# Shaping a minibinder interface against a YbjN domain-containing protein

The starting design was a 63-residue minibinder that laid its first and fourth strands against the sheet and neighbouring loops of its target, a YbjN domain-containing protein from Actinomycetes.

Target sequence: MTRRHDGMAVEYRLYGAADLETDQLVSFLAAELGGTVGDDGRVRRDGLDVTPYRVETGDEAWVATSVFGFPHRVTASFRLSNRVSEQVRELNVGLMMRAVLSFFDTYPGDGVLLFNGEEVVLQKLTGQVSVNSDWEDWTELAGLRMLRAGRDFRPLPQPLL

Starting binder sequence: MKKKRKRRVHLNARVRDEIVIVRVNEGPAIKLTYEEARELLKDLGHDLNDDYQSIDLEVEVDE

Predicted starting complex, target first:
Amino acid sequence: MTRRHDGMAVEYRLYGAADLETDQLVSFLAAELGGTVGDDGRVRRDGLDVTPYRVETGDEAWVATSVFGFPHRVTASFRLSNRVSEQVRELNVGLMMRAVLSFFDTYPGDGVLLFNGEEVVLQKLTGQVSVNSDWEDWTELAGLRMLRAGRDFRPLPQPLL
Amino acid sequence: MKKKRKRRVHLNARVRDEIVIVRVNEGPAIKLTYEEARELLKDLGHDLNDDYQSIDLEVEVDE
Repeated sequence: MTRRHDGMAVEYRLYGAADLETDQLVSFLAAELGGTVGDDGRVRRDGLDVTPYRVETGDEAWVATSVFGFPHRVTASFRLSNRVSEQVRELNVGLMMRAVLSFFDTYPGDGVLLFNGEEVVLQKLTGQVSVNSDWEDWTELAGLRMLRAGRDFRPLPQPLL
Repeated sequence: MKKKRKRRVHLNARVRDEIVIVRVNEGPAIKLTYEEARELLKDLGHDLNDDYQSIDLEVEVDE
């Protein structure tokens, strides 16, 4: 991966138990994000690069199976660029959160969205979708306030911090 | 004659105070000094210039 010149790296990773193949996950996310599917199977739009895939047997993440306790069947890594305008960055965060919430609502199975490998932003555990009220953007960004409206909105356990 | 397959490896490194927390495939935390982490990332072709770094690799493994 090429080093970014803006000096900040931001990654959200979705871990899920949903029983999807890579092509299904790619198609779903491309549609939800309005992104272009590249030859490498990544979904892209201005300032957002997503790597979605079905997890191979034997490659399951400890965080999914041992920390959160669900089978790890799919992953999507969302990388957001700091080289775009604030408006584009906020749009991309909103699109990502909408796509992940839609994913949780569409497919059975538990899952979690982590910020930079540590902070739980969203989770679906035992069928219940919950939004981390301590994650500032859920309160600070109007678009995200609208997305989380009506959801279970509370501080979430942070086992990786 | 064994078949080889490519395995996805996701490595992340986050700087916390005087240490760097490294996870391989989102596994248990490995605590390194800053210099140890910088050497590791440099060997993988990356600099440790940010609070957080992630690397996606494909490695060949025997089945």

Every structure and every effect on binding described here was predicted by computation rather than measured. Residues belong to the binder unless assigned to the target.

Along the first strand, R5 and R7 formed salt bridges with target D59, R8 rested on target Y53, and H10 hydrogen-bonded to target E11 while lying against target R13. Further on, R14 and R16 paired with target E118. On the fourth strand, Y52 and S54 also hydrogen-bonded to target E11, and S54 and D56 engaged target R79. One loop placed E26 against target R13, Y15 and V63, and P28 against target W62, while another brought D50 to target M8. Each mutant was built on, and compared with, the best design so far, called the baseline.

## The first strand and its neighbours

The mutant R8P/D50Y made the modelled interaction much weaker. R8 had lain against target Y53 and D50 against target M8, but the altered binder could not be placed reliably. Proline removes a backbone hydrogen-bond donor and often suits strands poorly, although this pairing did not show which substitution was responsible.

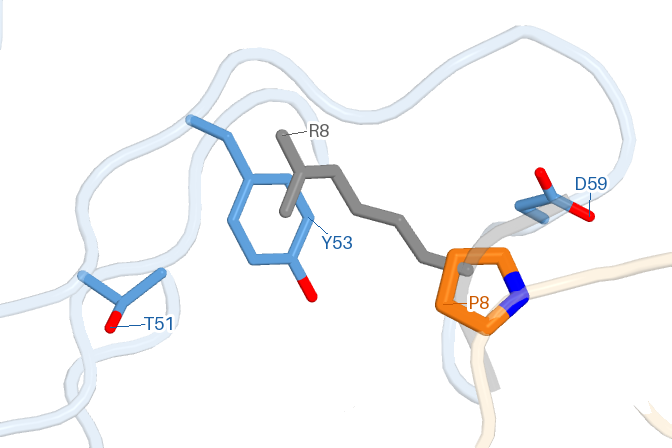
R8P beside target T51, Y53 and D59, with the old side chain in gray, the new one in orange and target residues in blue. These views use one predicted model apiece and draw its polar contacts as dashes; the description keeps to bonds found in a majority of the models.

With R14H/D47W/Y52N/S54H, the predicted interaction was also far weaker, and no dependable pose emerged. The substitutions replaced the arginine paired with target E118, the fourth-strand hydroxyls bonded to target E11, and an aspartate that only grazed target R3. Disruption of the polar contacts was a plausible cause.

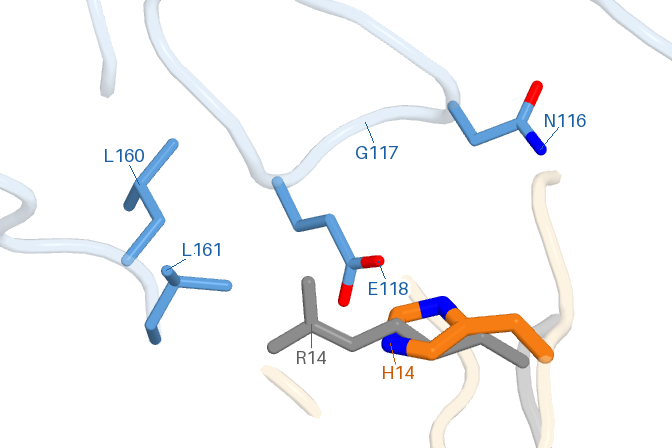
R14H near target N116, E118 and L160, with the mutant laid onto the earlier design's pose.

R8P/R14V left the modelled interaction about the same, and the baseline was retained. The binder adopted a different pose, with P8 against target E56 instead of Y53. V14 met target A9, replacing the arginine's salt bridge to target E118 and hydrogen bond to the backbone of target L160. Proline at position 8 was therefore tolerable in some settings, though the new pose said little about what these arginines contributed to the original one.

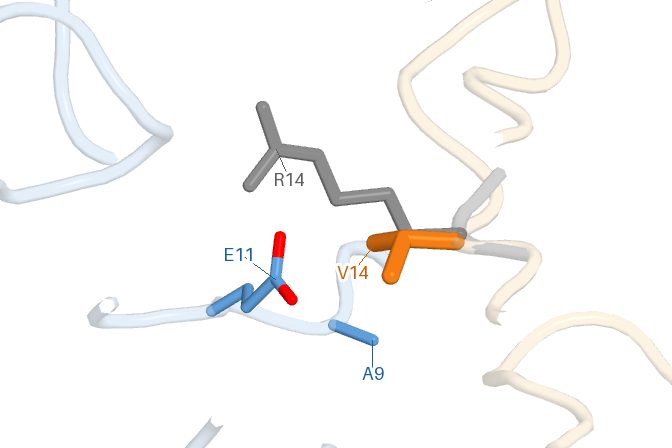
R14V near target A9 and E11, with the old binder laid onto the new pose.

## The loop facing target W62 and the surrounding contacts

A large weakening of the computed interaction followed P28F/L48D/S54Y. P28 had rested on target W62, S54 had bonded to target E11 and R79, and L48 had lacked a steady partner. Tyrosine may have been too bulky for the serine's polar site, but without a trustworthy pose this remained an inference.

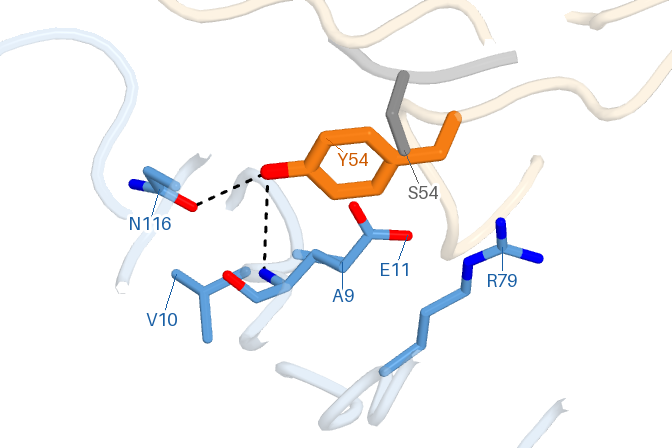
S54Y among target A9, E11, R79 and N116.

G27W/P28W/Q53E likewise weakened the modelled interaction greatly and left the binder's placement uncertain. Of the original residues, only P28 had made substantial contact, with target W62, which G27 merely brushed. Consecutive tryptophans may have distorted a loop shaped by glycine and proline.

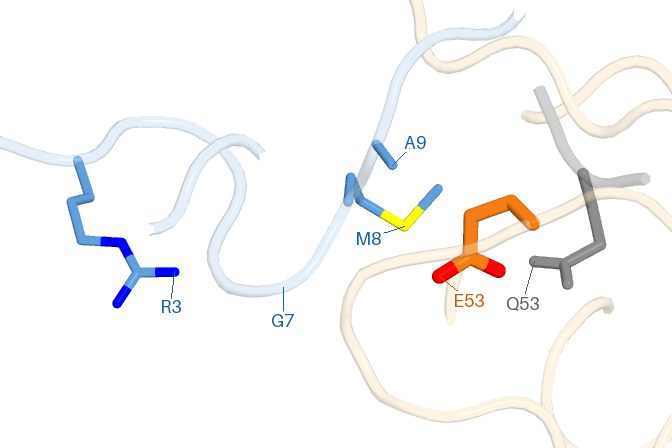
Q53E shown with target R3, G7, M8 and A9.

For N25W/E26L, the predicted interaction was much weaker. N25 had lightly touched target A61 and W62, whereas E26 had formed a salt bridge with target R13 and lain against target Y15 and V63. No reliable structure was available to distinguish the loss of that charge from crowding by the new hydrophobic side chains.

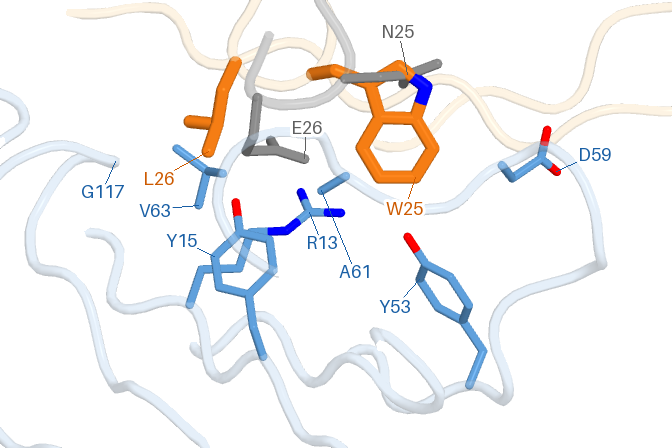
E26L and N25W near target R13, Y15, A61 and V63.

The modelled interaction weakened sharply in R5K/R14Y/R16H/R23L, which had no well-defined pose. Lysine preserved the charge that had faced target D59, and R23 had been peripheral. Neither tyrosine nor a mostly neutral histidine, however, would be expected to reproduce the arginine salt bridges to target E118.

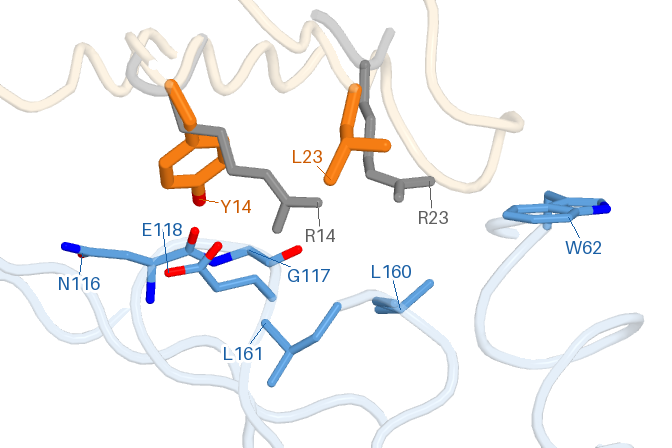
R14Y and R23L near target W62, E118 and L160, with the mutant laid onto the earlier design's pose.

R5K/R23N/P28V/D47T also gave a far weaker computed interaction and no settled placement. It altered the residues contacting target D59 and W62, together with the marginal R23 and D47. Because it shared R5K and the loss of R23 with the preceding mutant, either might have mattered, as might the loss of proline's rigidity.

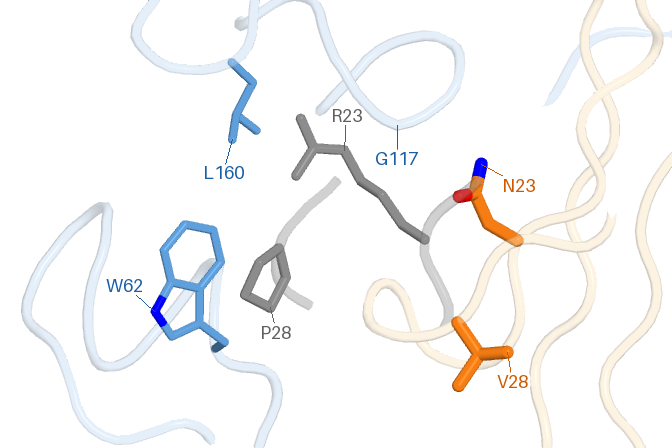
R23N and P28V beside target W62, G117 and L160.

With H10L/E26G/N49D, the modelled interaction became much stronger, and this mutant became the baseline. G26 gave up the salt bridge to target R13, but its backbone now hydrogen-bonded to the backbones of target W62 and V63. Removing the side chain may have let the loop approach in a way that leucine had not allowed, although E26G was not tested alone.

The pose shifted as well. L10 stayed against target R13 but could not hydrogen-bond to target E11, and D49 only skimmed target R4. N12 acquired hydrogen bonds to target E11, R13 and N116, while Y52 and S54 released target E11 and R16 lost its bridge to target E118.

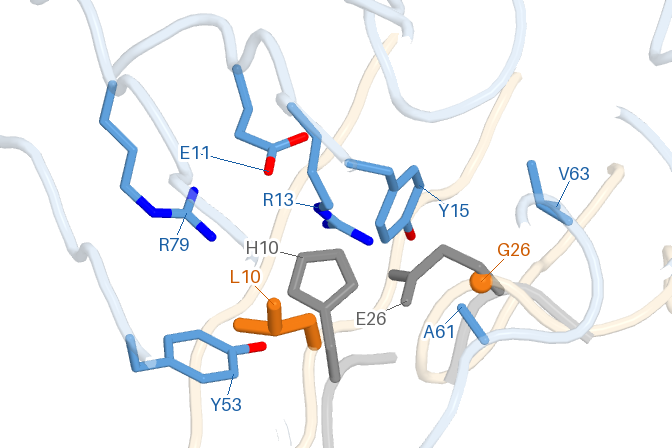
E26G and H10L with target E11, R13, Y15 and V63.

## The polar centre around target E11

L10H/D49K strengthened the predicted interaction further, and both substitutions were carried forward. The restored histidine again bonded to target E11 while resting on target R13. As the pose shifted, Y52 regained its bond to target E11, R7 settled against target D59, and N12 gave up its recent hydrogen bonds. K49 had no persistent contact, so histidine offered the more direct explanation, though a charge effect remained possible. The baseline now differed from the start only by E26G/N49K.

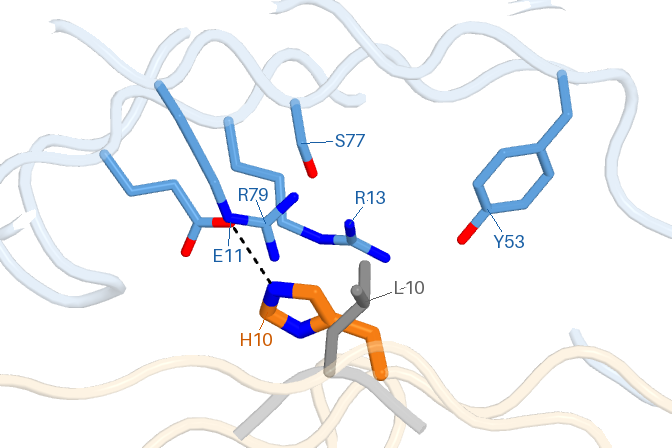
L10H among target E11, R13, Y53, S77 and R79.

The mutant D50P/Y52Q/D56A had a weaker modelled interaction. Q52 kept none of the tyrosine's contacts with target E11 and N116, and P50 had no steady partner. A56 touched target E11 in place of the aspartate's salt bridges to target R42 and R79. In the shifted pose N12 bonded to target E11, but S54 lost that partner and R5 its bridge to target D59. The new contacts apparently did not make up for the polar ones removed.

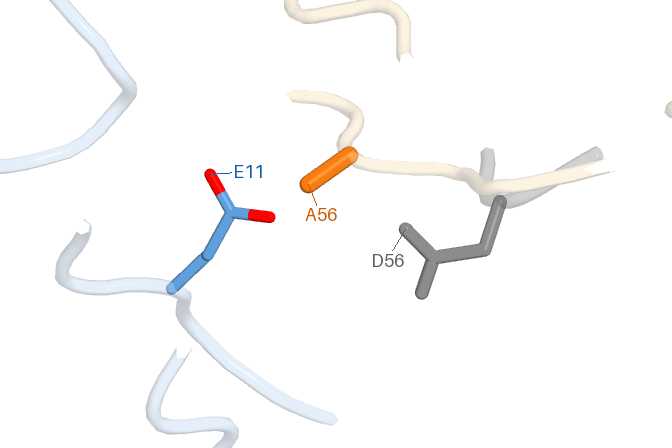
D56A beside target E11, with the old binder laid onto the new pose.

Y52F/I55V made the computed interaction far weaker. F52 still lay against target E11 and N116 but lacked the hydroxyl that had bonded to the glutamate, while V55, like the isoleucine, scarcely reached target R79. Elsewhere, H10 gained packing against target E11 and R5 lost its bridge to target D59. The missing hydroxyl was the likeliest cause, although valine could also have changed the binder's internal packing.

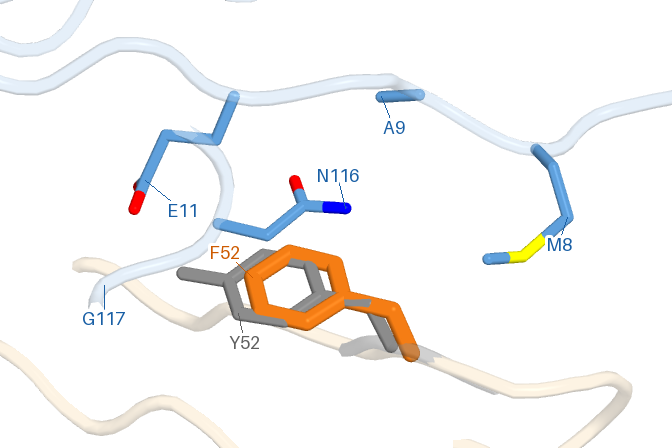
Y52F with target M8, A9, E11, N116 and G117.

## The patch around target Y53 and the flanking loops

R7K/R8Y/D50Y/E58L produced a stronger modelled interaction and was adopted as the baseline. Where R8 had simply rested on target Y53, Y8 covered target T51 and Y53 and hydrogen-bonded to target R42 and the backbone of target D40. Y50 lay against target G7 and M8, whereas the aspartate had only grazed target A9. K7 kept the bridge to target D59 and touched target E56, and position 58 remained without a steady contact.

Nearby, R5 switched from target D59 to E56, and D56 exchanged its salt bridge with target R42 for one with target R13, also approaching the like charge of target E11. The tyrosines plausibly added useful surface, but no substitution could be credited alone. D50Y had also been part of the first mutant, so its presence did not by itself decide the outcome.

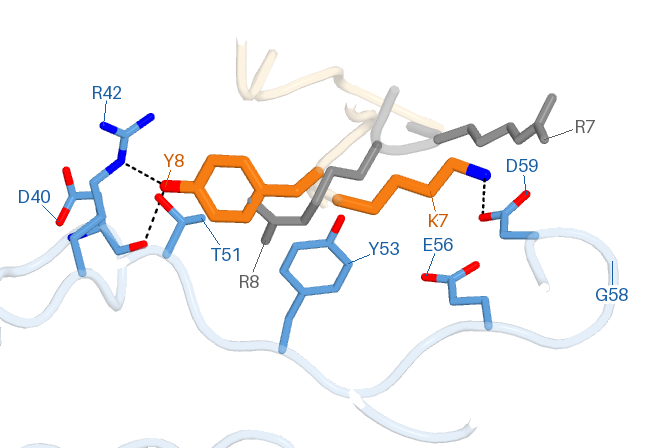
R8Y and R7K with target D40, R42, T51, Y53, E56 and D59.

The predicted interaction was essentially unchanged by Y8R/E18D/P28K/L44A, which was not carried forward. R8 lost the hydrogen bond to target R42 but retained the contacts with target D40, T51 and Y53, and K28 lay against target W62 as proline had. Positions 18 and 44 stayed off the interface, while new hydrogen bonds linked S54 to target R79 and D56 to target S77. In this combination, neither Y8 nor P28 was indispensable.

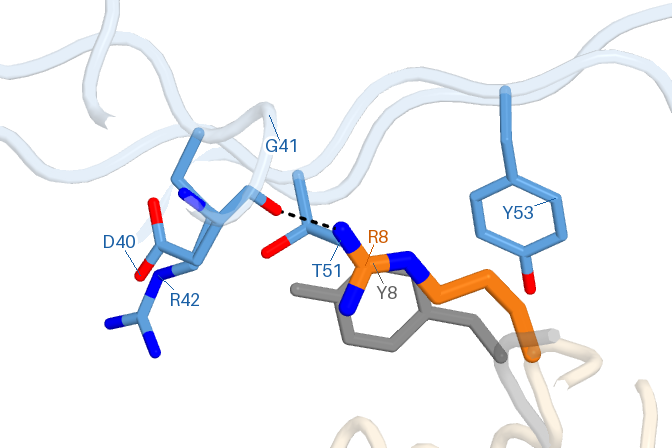
Y8R beside target D40, R42, T51 and Y53.

R5N/Y8D/H10E/S54K weakened the modelled interaction severely, leaving no credible pose. It removed the charge paired with target E56, the ring covering target T51 and Y53, and the serine bonded to target E11 and R79. In the baseline's pose, D8 would have approached target D40, E10 target E11, and K54 target R79, making repulsion between like charges a reasonable explanation.

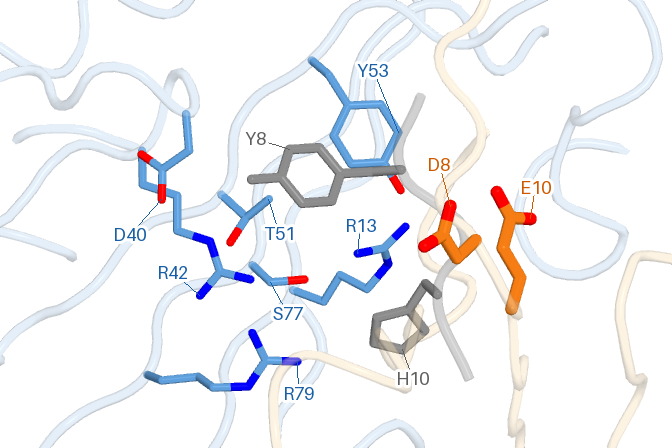
Y8D and H10E near target R13, D40, R42 and Y53, with the mutant laid onto the earlier design's pose.

After I19K/R23Y/P28K, the computed interaction was much weaker. Y23 lost the arginine's light contact with target W62 and L160, K28 did not hold target W62, and G26 lost its backbone bond to target V63. Contacts gained by Y8, N25 and S54 evidently did not compensate. Since P28K had been tolerated earlier, suspicion fell on its companions or on the combination. Position 19 made no steady target contact, so any effect of lysine there may have come through the binder's fold.

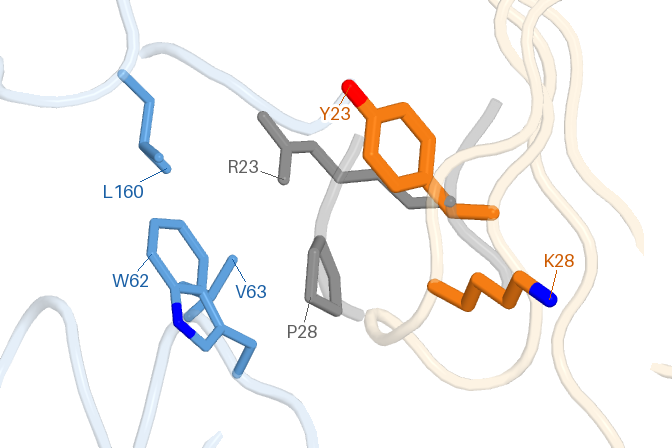
R23Y and P28K near target W62, V63 and L160.

## The interface as a whole

The best design was the baseline established by R7K/R8Y/D50Y/E58L. It carried R7K/R8Y/E26G/N49K/D50Y/E58L relative to the start, and its modelled interaction was far stronger, with a confidently predicted interface.

Final binder sequence: MKKKRKKYVHLNARVRDEIVIVRVNGGPAIKLTYEEARELLKDLGHDLKYDYQSIDLLVEVDE

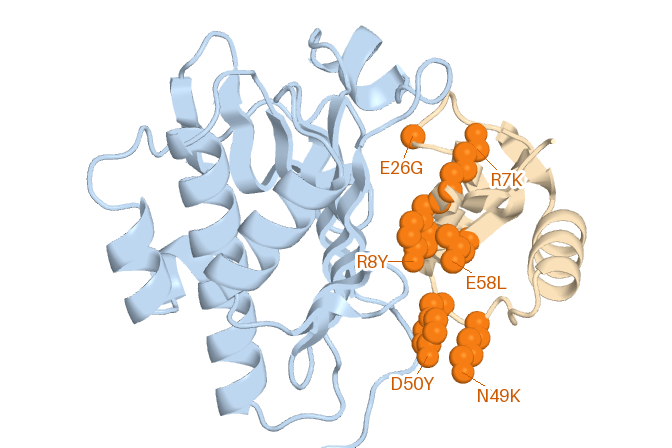
The final complex, with the target in pale blue, the binder in pale orange and side chains that differ from the start as orange spheres.

The predictions favored a binder that surrounded target E11 with hydrogen-bonding groups: histidine at 10, tyrosine with its hydroxyl at 52, and a small serine at 54. Complementary charges flanked this centre, with D56 facing target R13 and R79, basic residues at 5 and 7 facing target E56 and D59, and arginines at 14 and 16 facing target E118. Position 8 suited tyrosine or arginine lying across target T51 and Y53. At the edges, the favored design combined close backbone approach with side-chain packing: G26 bonded to target W62 and V63 with P28 alongside, and the backbones of D51 and Y52 paired with target G7 and A9 next to Y50.

The changes to avoid, all inferred from mutants with several substitutions, were bulky hydrophobic residues in the loop from 25 to 28, large side chains at 54, loss of the Y52 hydroxyl, and like charges set against the target's sheet. Every mutant that replaced R23 also had a far weaker predicted interaction, so the predictions favored keeping it, although its slight contacts did not explain why.